User: The target is UPF0102 protein KLP28_01070, from Nocardioidaceae.

Target sequence: MDTPTDTPTDTPTGAPAGRRRSALVHSTSSAPLGRLPDRAAHLSLGEMGERFARRHLVAQGLVPLDRNWRCELGELDLVVLDGSVVVAVEVKTRRDVNHGHPVEAVGEEKLARLHRLAWRWQQDHGVRATGVRVDVVGVVWPRRGRPQLTHLRGVA

Starting minibinder sequence: MTSEKVIKAAKEFAEEFAEEYPQYKNYKELLNAADENLDEIIEEFEEEVDGEEGENPEGLTEDEEFSNFFFVYIDKIAEANGLLPAI

Co-folded model of the target and the binder:
Amino acid sequence: MDTPTDTPTDTPTGAPAGRRRSALVHSTSSAPLGRLPDRAAHLSLGEMGERFARRHLVAQGLVPLDRNWRCELGELDLVVLDGSVVVAVEVKTRRDVNHGHPVEAVGEEKLARLHRLAWRWQQDHGVRATGVRVDVVGVVWPRRGRPQLTHLRGVA
Amino acid sequence: MTSEKVIKAAKEFAEEFAEEYPQYKNYKELLNAADENLDEIIEEFEEEVDGEEGENPEGLTEDEEFSNFFFVYIDKIAEANGLLPAI
Repeated sequence: MDTPTDTPTDTPTGAPAGRRRSALVHSTSSAPLGRLPDRAAHLSLGEMGERFARRHLVAQGLVPLDRNWRCELGELDLVVLDGSVVVAVEVKTRRDVNHGHPVEAVGEEKLARLHRLAWRWQQDHGVRATGVRVDVVGVVWPRRGRPQLTHLRGVA
Repeated sequence: MTSEKVIKAAKEFAEEFAEEYPQYKNYKELLNAADENLDEIIEEFEEEVDGEEGENPEGLTEDEEFSNFFFVYIDKIAEANGLLPAI
């Protein structure tokens, strides 16, 4: 069985260490995701997938900036920093692949909208960045057994 | 058994599992060991519960709900101990 978090992420191009420093000053808004550690609580499949995705992204050196952000143009699941690039991460979670892999559920129109939202997020929060991109993370979390993750970098 | 009690048990079993296997050097080893032992762990869970209640709001059996949250808590324990997913 695949290692759920060990799938190498396909960071587009090398990830020079210097691109991450500027985001640390502005990441406080996404740091407190402490609801789960403090008490037993039911989580939806989507919430489980998002949390798993965030931890995978952090392990790859991406810095969390925000989650569940909304504006009049739509919403973003996760926003992270990869060096000097602001990344909107769309997370899709399913129990299996019988209706296609979850990464295939994000169509071209949705990707274009997410890209526009990433720019809007960056402008609204004043994070110093050289650009934006969209990644898709697919999580397959079976009814029994360990979850598995696929990360497609730079799909928009 | 209620979803709240199942989730609490999953947390406790994950904590006990992690204590029994303190030599894990990385996330992959812990996750693999948890997965390889999952059937036995669920059997122990079944022995401790009087659960005749079948399903939660997502239509999972008690064993399935246990499995889901067991891995949620294994993941959290890994984070707390500095075991990061390998790339």

Expert: All structures and binding effects discussed here are computed predictions, and none is a measurement.

User: What does Tyr73Phe do to the binder?

Expert: Predicted binding is much weaker. Tyr73 only grazes the target's Leu36, Arg39 and Ala40, and with Phe the model cannot place the binder confidently. Only a hydroxyl is removed, and such faint contacts do not explain the drop.

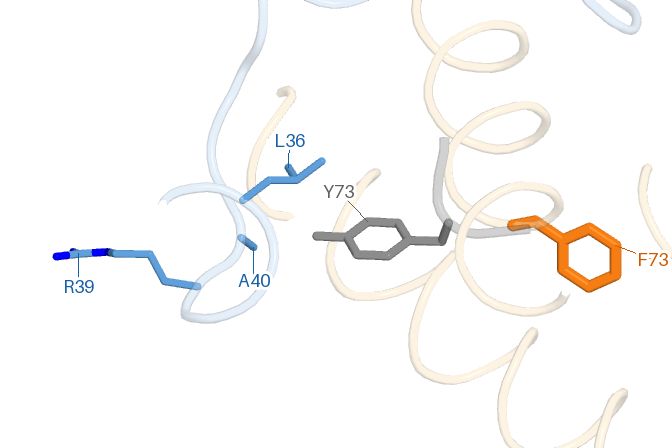
Tyr73Phe near Leu36, Arg39 and Ala40, with the old side chain gray, the new one orange and target residues blue. Dashes in these pictures mark polar contacts in a single prediction; the discussion ignores those that don't recur across predictions.

User: And Asp75Tyr?

Expert: This variant is far less likely to bind, by the model. Asp75, in the binder's third helix, lies against the target's Phe52 and forms a salt bridge with its Arg55. Tyr is bulky and uncharged, which may be why no reliable pose emerges.

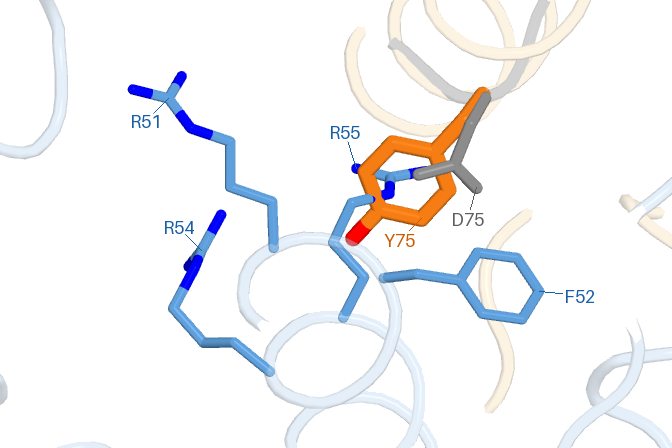
Asp75Tyr beside target residues Arg51, Phe52, Arg54 and Arg55.

User: What about Leu31Asn, in the second helix?

Expert: Predicted binding weakens sharply. Leu31 rests against the target's Arg146, whereas the Asn variant has no convincing placement. Arginine offers a nonpolar stem as well as a charged tip, and a small polar side chain probably covers it poorly.

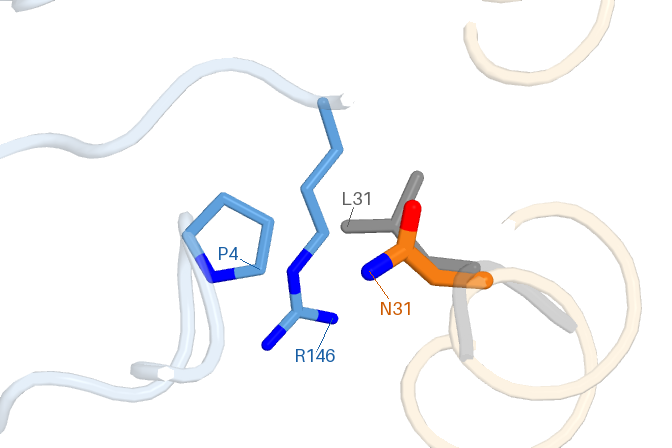
Leu31Asn with target residues Pro4 and Arg146.

User: How does Glu58Trp fare?

Expert: The model makes it much less likely to bind. Glu58 sits in a binder loop, brushing the target's His42, Ser44, Leu45 and Arg95. Trp leaves the pose uncertain, perhaps because it adds bulk and removes a negative charge near that arginine.

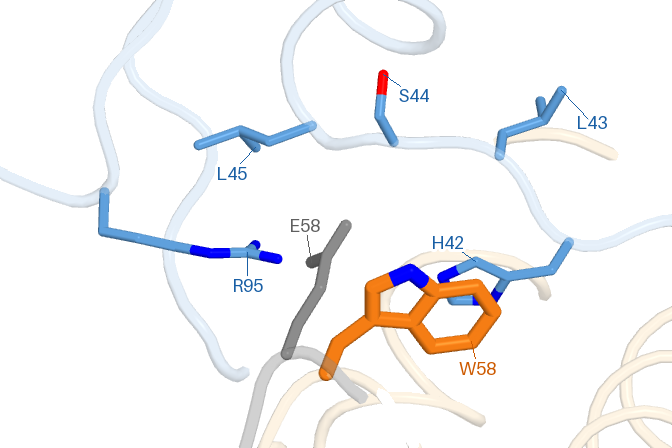
Glu58Trp among target residues His42, Ser44, Leu45 and Arg95.

User: What happens with Gly59Ala/Leu60Phe/Glu79Met?

Expert: Predicted binding is far weaker. Originally, the binder's Gly59 backbone hydrogen-bonds to the target's Arg143, and Leu60 leans on the same residue. Glu79 pairs with the target's Arg54 and touches its Arg55. The variant has no dependable pose, and the blame cannot be assigned to one mutation.

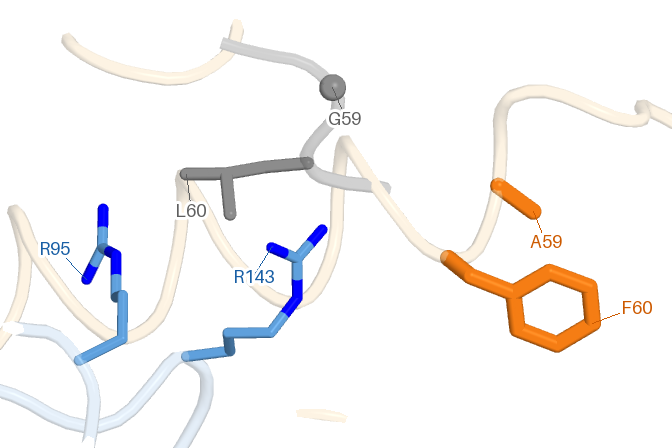
Gly59Ala and Leu60Phe near target residues Arg95 and Arg143.

User: And Phe69Tyr?

Expert: Predicted binding is stronger, and this variant becomes the working design. Phe69, in the third helix, lies against the target's Leu43. Tyr keeps that contact in a shifted pose and adds hydrogen bonds to the backbone of the target's Ala40 and Leu43. Its hydroxyl plausibly helps by satisfying exposed backbone groups in that loop.

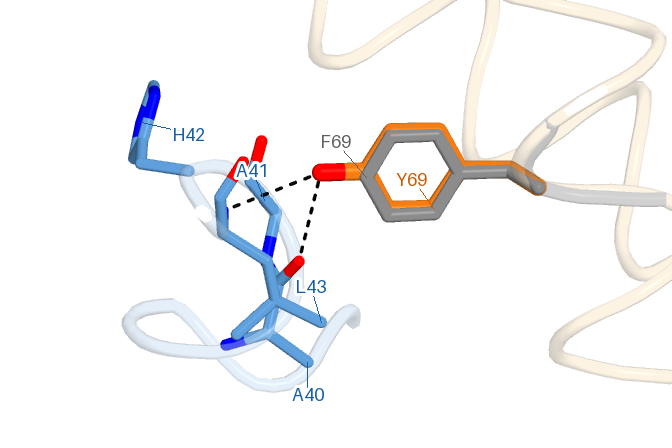
Phe69Tyr beside target residues Ala40 through Leu43.

User: What does Glu15Pro do?

Expert: Predicted binding is about the same, so the mutation is not kept. Neither residue at this first-helix position holds a contact with the target. As the pose shifts, the binder's Asp75 leaves the target's Phe52, and its Lys76 approaches the target's similarly charged Arg55.

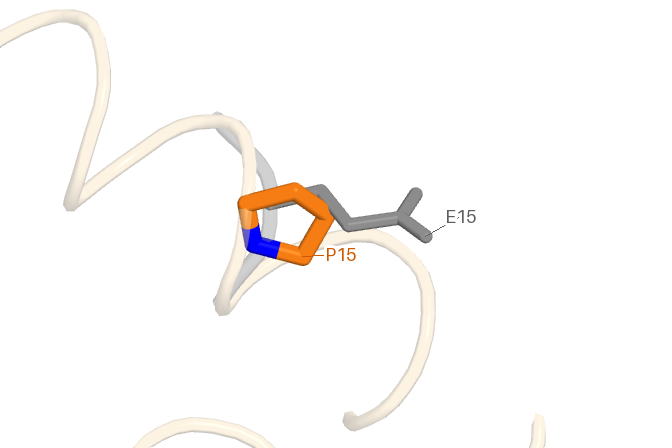
Glu15Pro, with no target residue close enough to draw.

User: What about Lys76Met?

Expert: The variant is more likely to bind, by the model, and Met76 joins Tyr69 in the working design. Lys76 scarcely reaches the target's Arg55, while Met settles against its Arg51 as the pose adjusts. The likely benefit is a flexible nonpolar side chain replacing a positive charge that faces arginines.

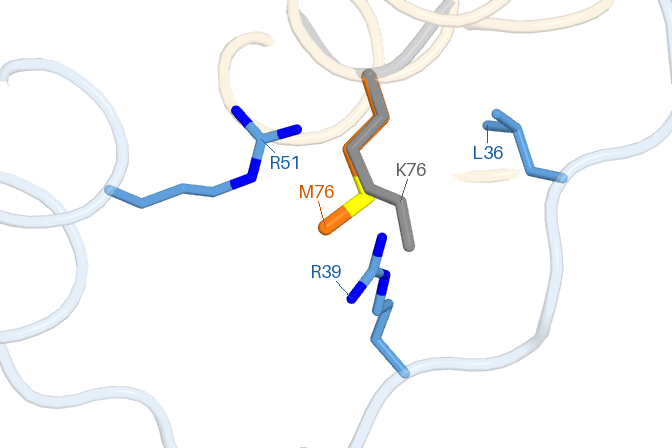
Lys76Met near target residues Leu36, Arg39 and Arg51.

User: How does Asp35Trp/Glu58Val/Tyr73Gln compare?

Expert: Predicted binding falls steeply, with no trustworthy pose. In the working design, Asp35 touches the target's Arg146 and hydrogen-bonds to its backbone. Glu58 bonds to the backbone of the target's Leu45 and forms a salt bridge with its Arg95, while Tyr73 meets its Leu36. Disturbing any of these could contribute.

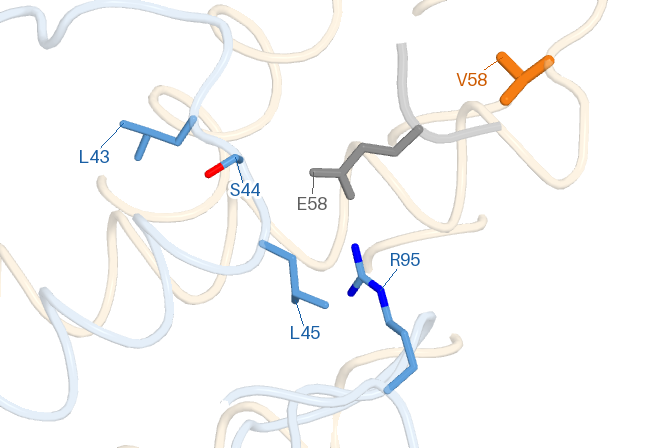
Glu58Val beside target residues Leu43, Ser44, Leu45 and Arg95.

User: And Asn81Gln?

Expert: The model finds it about as likely to bind, so Asn81 stays. Asn has no lasting contact, while the longer Gln reaches the target's Leu33. The binder's Met76 also gains the target's Pro37, but its Ile7 loses the target's Ala41.

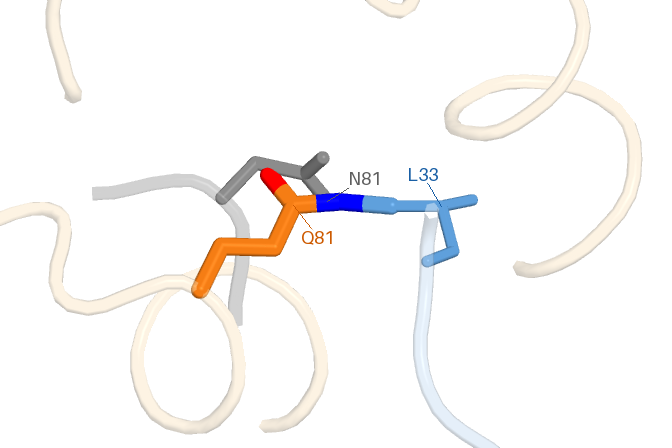
Asn81Gln with target residue Leu33.

User: What does Leu31Phe do?

Expert: Predicted binding is essentially unchanged, and Leu31 is retained. Phe keeps the contact with the target's Arg146 and also reaches its Phe52 and Pro147. Taken with the Asn variant, this suggests that the position needs a nonpolar side chain but gains nothing from extra size.

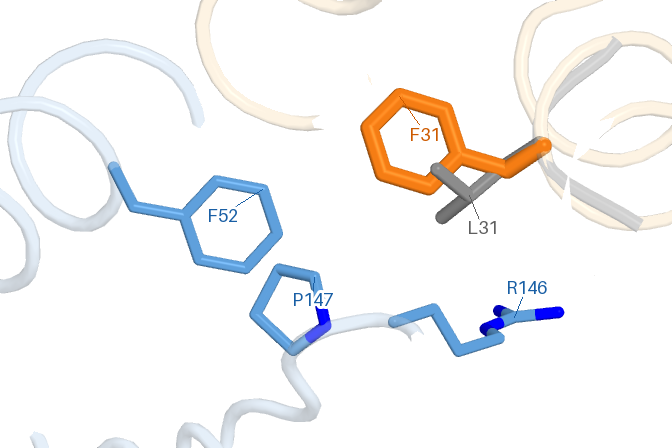
Leu31Phe beside target residues Phe52, Arg146 and Pro147.

User: What about Ile87Val, at the binder's C-terminus?

Expert: There is little change in predicted binding, and the working design stands. Ile87 touches the target's His56 and Leu149, which the shorter Val no longer holds. Those terminal contacts seem dispensable, though the binder's Leu60 also gains the target's Arg95 and its Asp75 loses the target's Phe52.

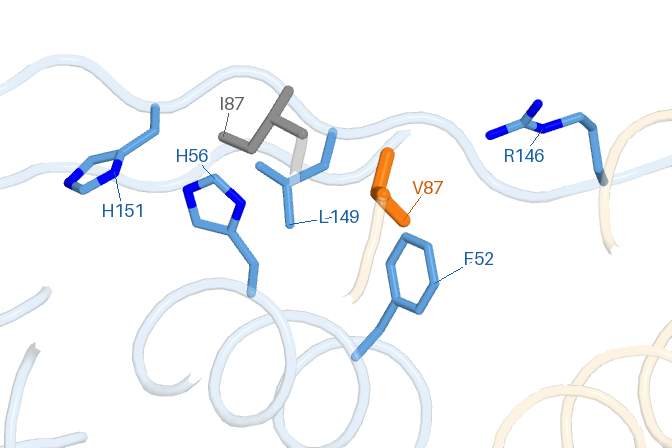
Ile87Val near target residues His56, Leu149 and His151.

User: How does Asp75Trp fare?

Expert: By the model, it is far less likely to bind. In the working design, Asp75 forms salt bridges with the target's Arg51 and Arg55. Trp still lies against the target's Phe52 and Arg55, but both bridges disappear. The binder's Tyr69 also loses the target's Leu43, and its Met76 loses the target's Arg51. Both aromatic replacements thus point to a need for a small, acidic residue here.

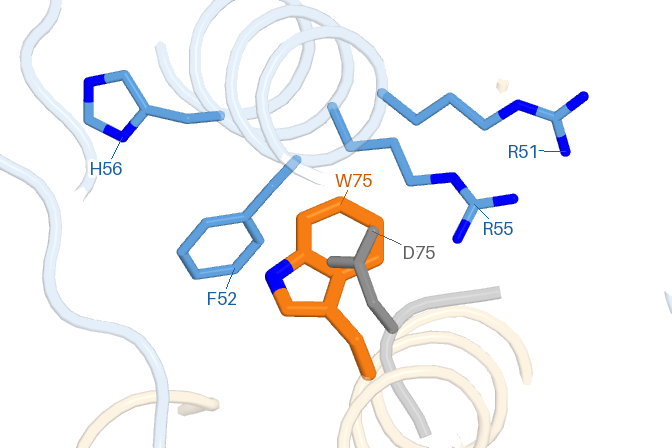
Asp75Trp among target residues Arg51, Phe52, Arg55 and His56.

User: And Ile42Tyr?

Expert: Predicted binding is weaker. Ile42, in the second helix, sits against the target's Arg144, which Tyr only skims. The binder's Asp63 gains a salt bridge to that arginine, but its Glu58 loses the bond to the backbone of the target's Leu45. The compact, branched Ile probably fits better.

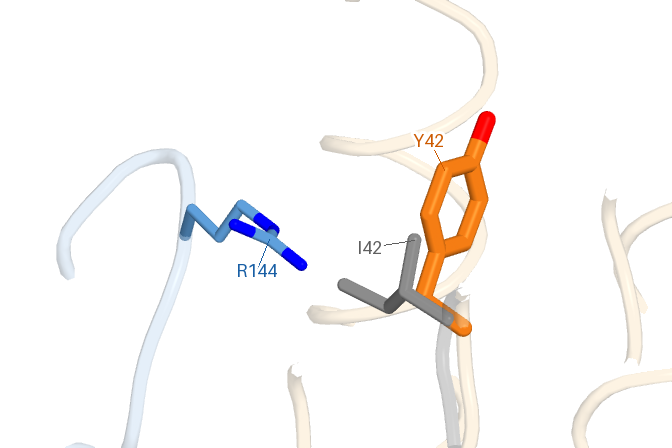
Ile42Tyr with target residue Arg144.

User: What happens with Ala18Asn/Asn37Trp/Met76Trp?

Expert: Predicted binding is much weaker, and the binder adopts a different pose. Its positions 18 and 37 make no stable contact before or after. Trp76 gives up Met's contact with the target's Arg51 for its Pro37, Ala40 and Leu43. That ring may displace the binder, but the other mutations could also disturb its fold.

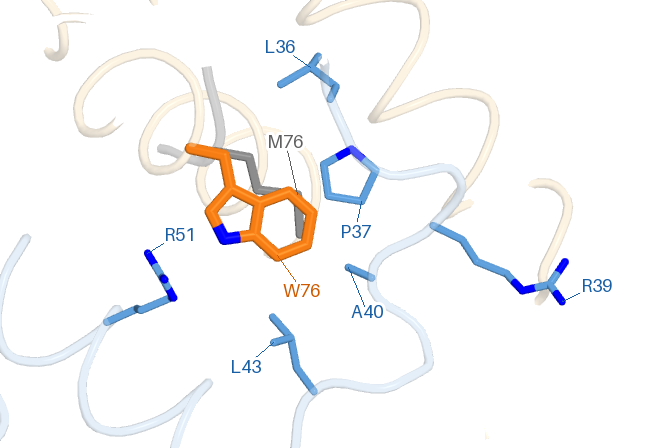
Met76Trp near target residues Pro37, Ala40, Leu43 and Arg51.

User: What about Gln23Trp?

Expert: The likelihood of binding stays much the same in the model, so Gln23 remains. Neither side chain in this binder loop engages the target consistently, which fits the lack of effect.

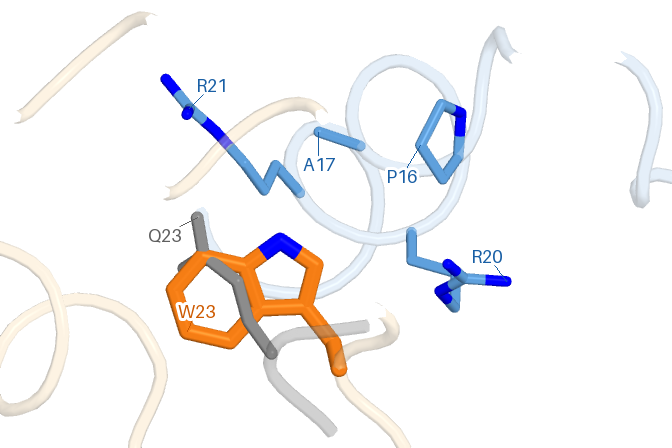
Gln23Trp with target residues Pro16, Ala17, Arg20 and Arg21.

User: And Tyr27Phe?

Expert: Predicted binding holds level, and the mutation is not adopted. Tyr27 grazes the target's Phe52 and Arg55, while Phe makes fuller contact with that Phe52. Losses elsewhere may offset this: the binder's Ile7 leaves the target's Ala41, and its Glu58 no longer bonds to the backbone of the target's Leu45.

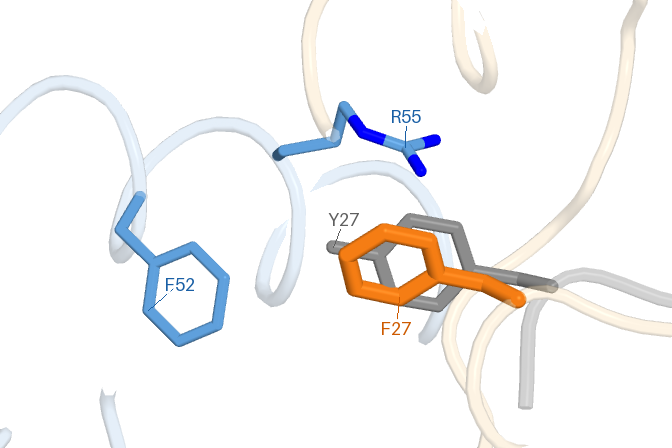
Tyr27Phe beside target residues Phe52 and Arg55.

User: What does Lys28Glu/Asn32Asp/Asn68Asp do?

Expert: Predicted binding is stronger, and all three mutations enter the working design. Lys28 has no regular partner and Asn32 hydrogen-bonds to the target's Arg146, whereas Glu28 and Asp32 both form salt bridges with it.

Asp68 keeps Asn's contact with the target's Met48 and turns a hydrogen bond with its Arg95 into a salt bridge. It also trades bonds to the backbone of the target's Pro142 and Arg143 for one to its Trp141. Better charge matching probably outweighs the losses, though no single mutation can be credited.

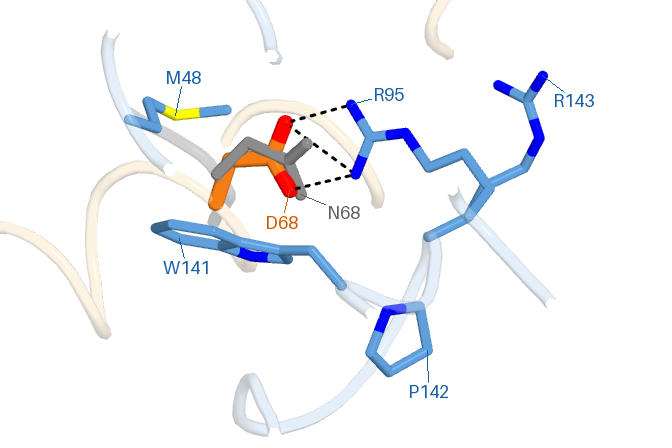
Asn68Asp among target residues Met48, Arg95, Trp141, Pro142 and Arg143.

User: Which design is best overall?

Expert: The one carrying Lys28Glu/Asn32Asp/Asn68Asp/Phe69Tyr/Lys76Met. Its predicted binding is much stronger than the starting design's, and its interface is modelled with confidence.

Final sequence: MTSEKVIKAAKEFAEEFAEEYPQYKNYEELLDAADENLDEIIEEFEEEVDGEEGENPEGLTEDEEFSDYFFVYIDMIAEANGLLPAI

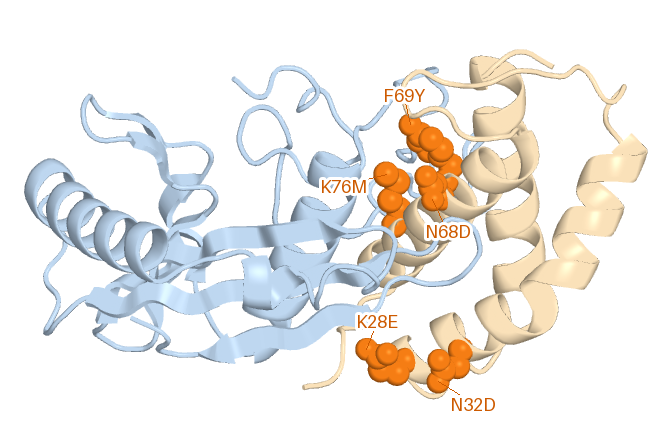
The final complex, with the target pale blue, the binder pale orange and side chains that differ from the start as orange spheres.

User: What does this target want from a binder?

Expert: The predictions favor acidic side chains facing its arginines, supported by close nonpolar packing, mainly from the binder's second and third helices. The binder's Glu28 and Asp32 pair with the target's Arg146, Asp39 with Arg144, Asp68 with Arg95, and Asp75 and Glu79 with the Arg51 and Arg55 patch.

For packing, they favor Leu or Phe at binder position 31, Ile over Tyr at 42, and Met over Lys at 76. The binder's Phe71 covers the target's Gly145 through Pro147, and its Val72 meets the target's Met48 and Trp141, though neither was varied. Tyr is preferred to Phe at binder positions 69 and 73, which in the final design hydrogen-bond to the backbone of the target's Leu43 and Pro37, respectively.

The predictions argue against aromatics at binder position 75, Trp at 58, a small polar residue at 31 and a positive charge at 76. Extra contacts at the margins, as with Gln81, bring no predicted gain.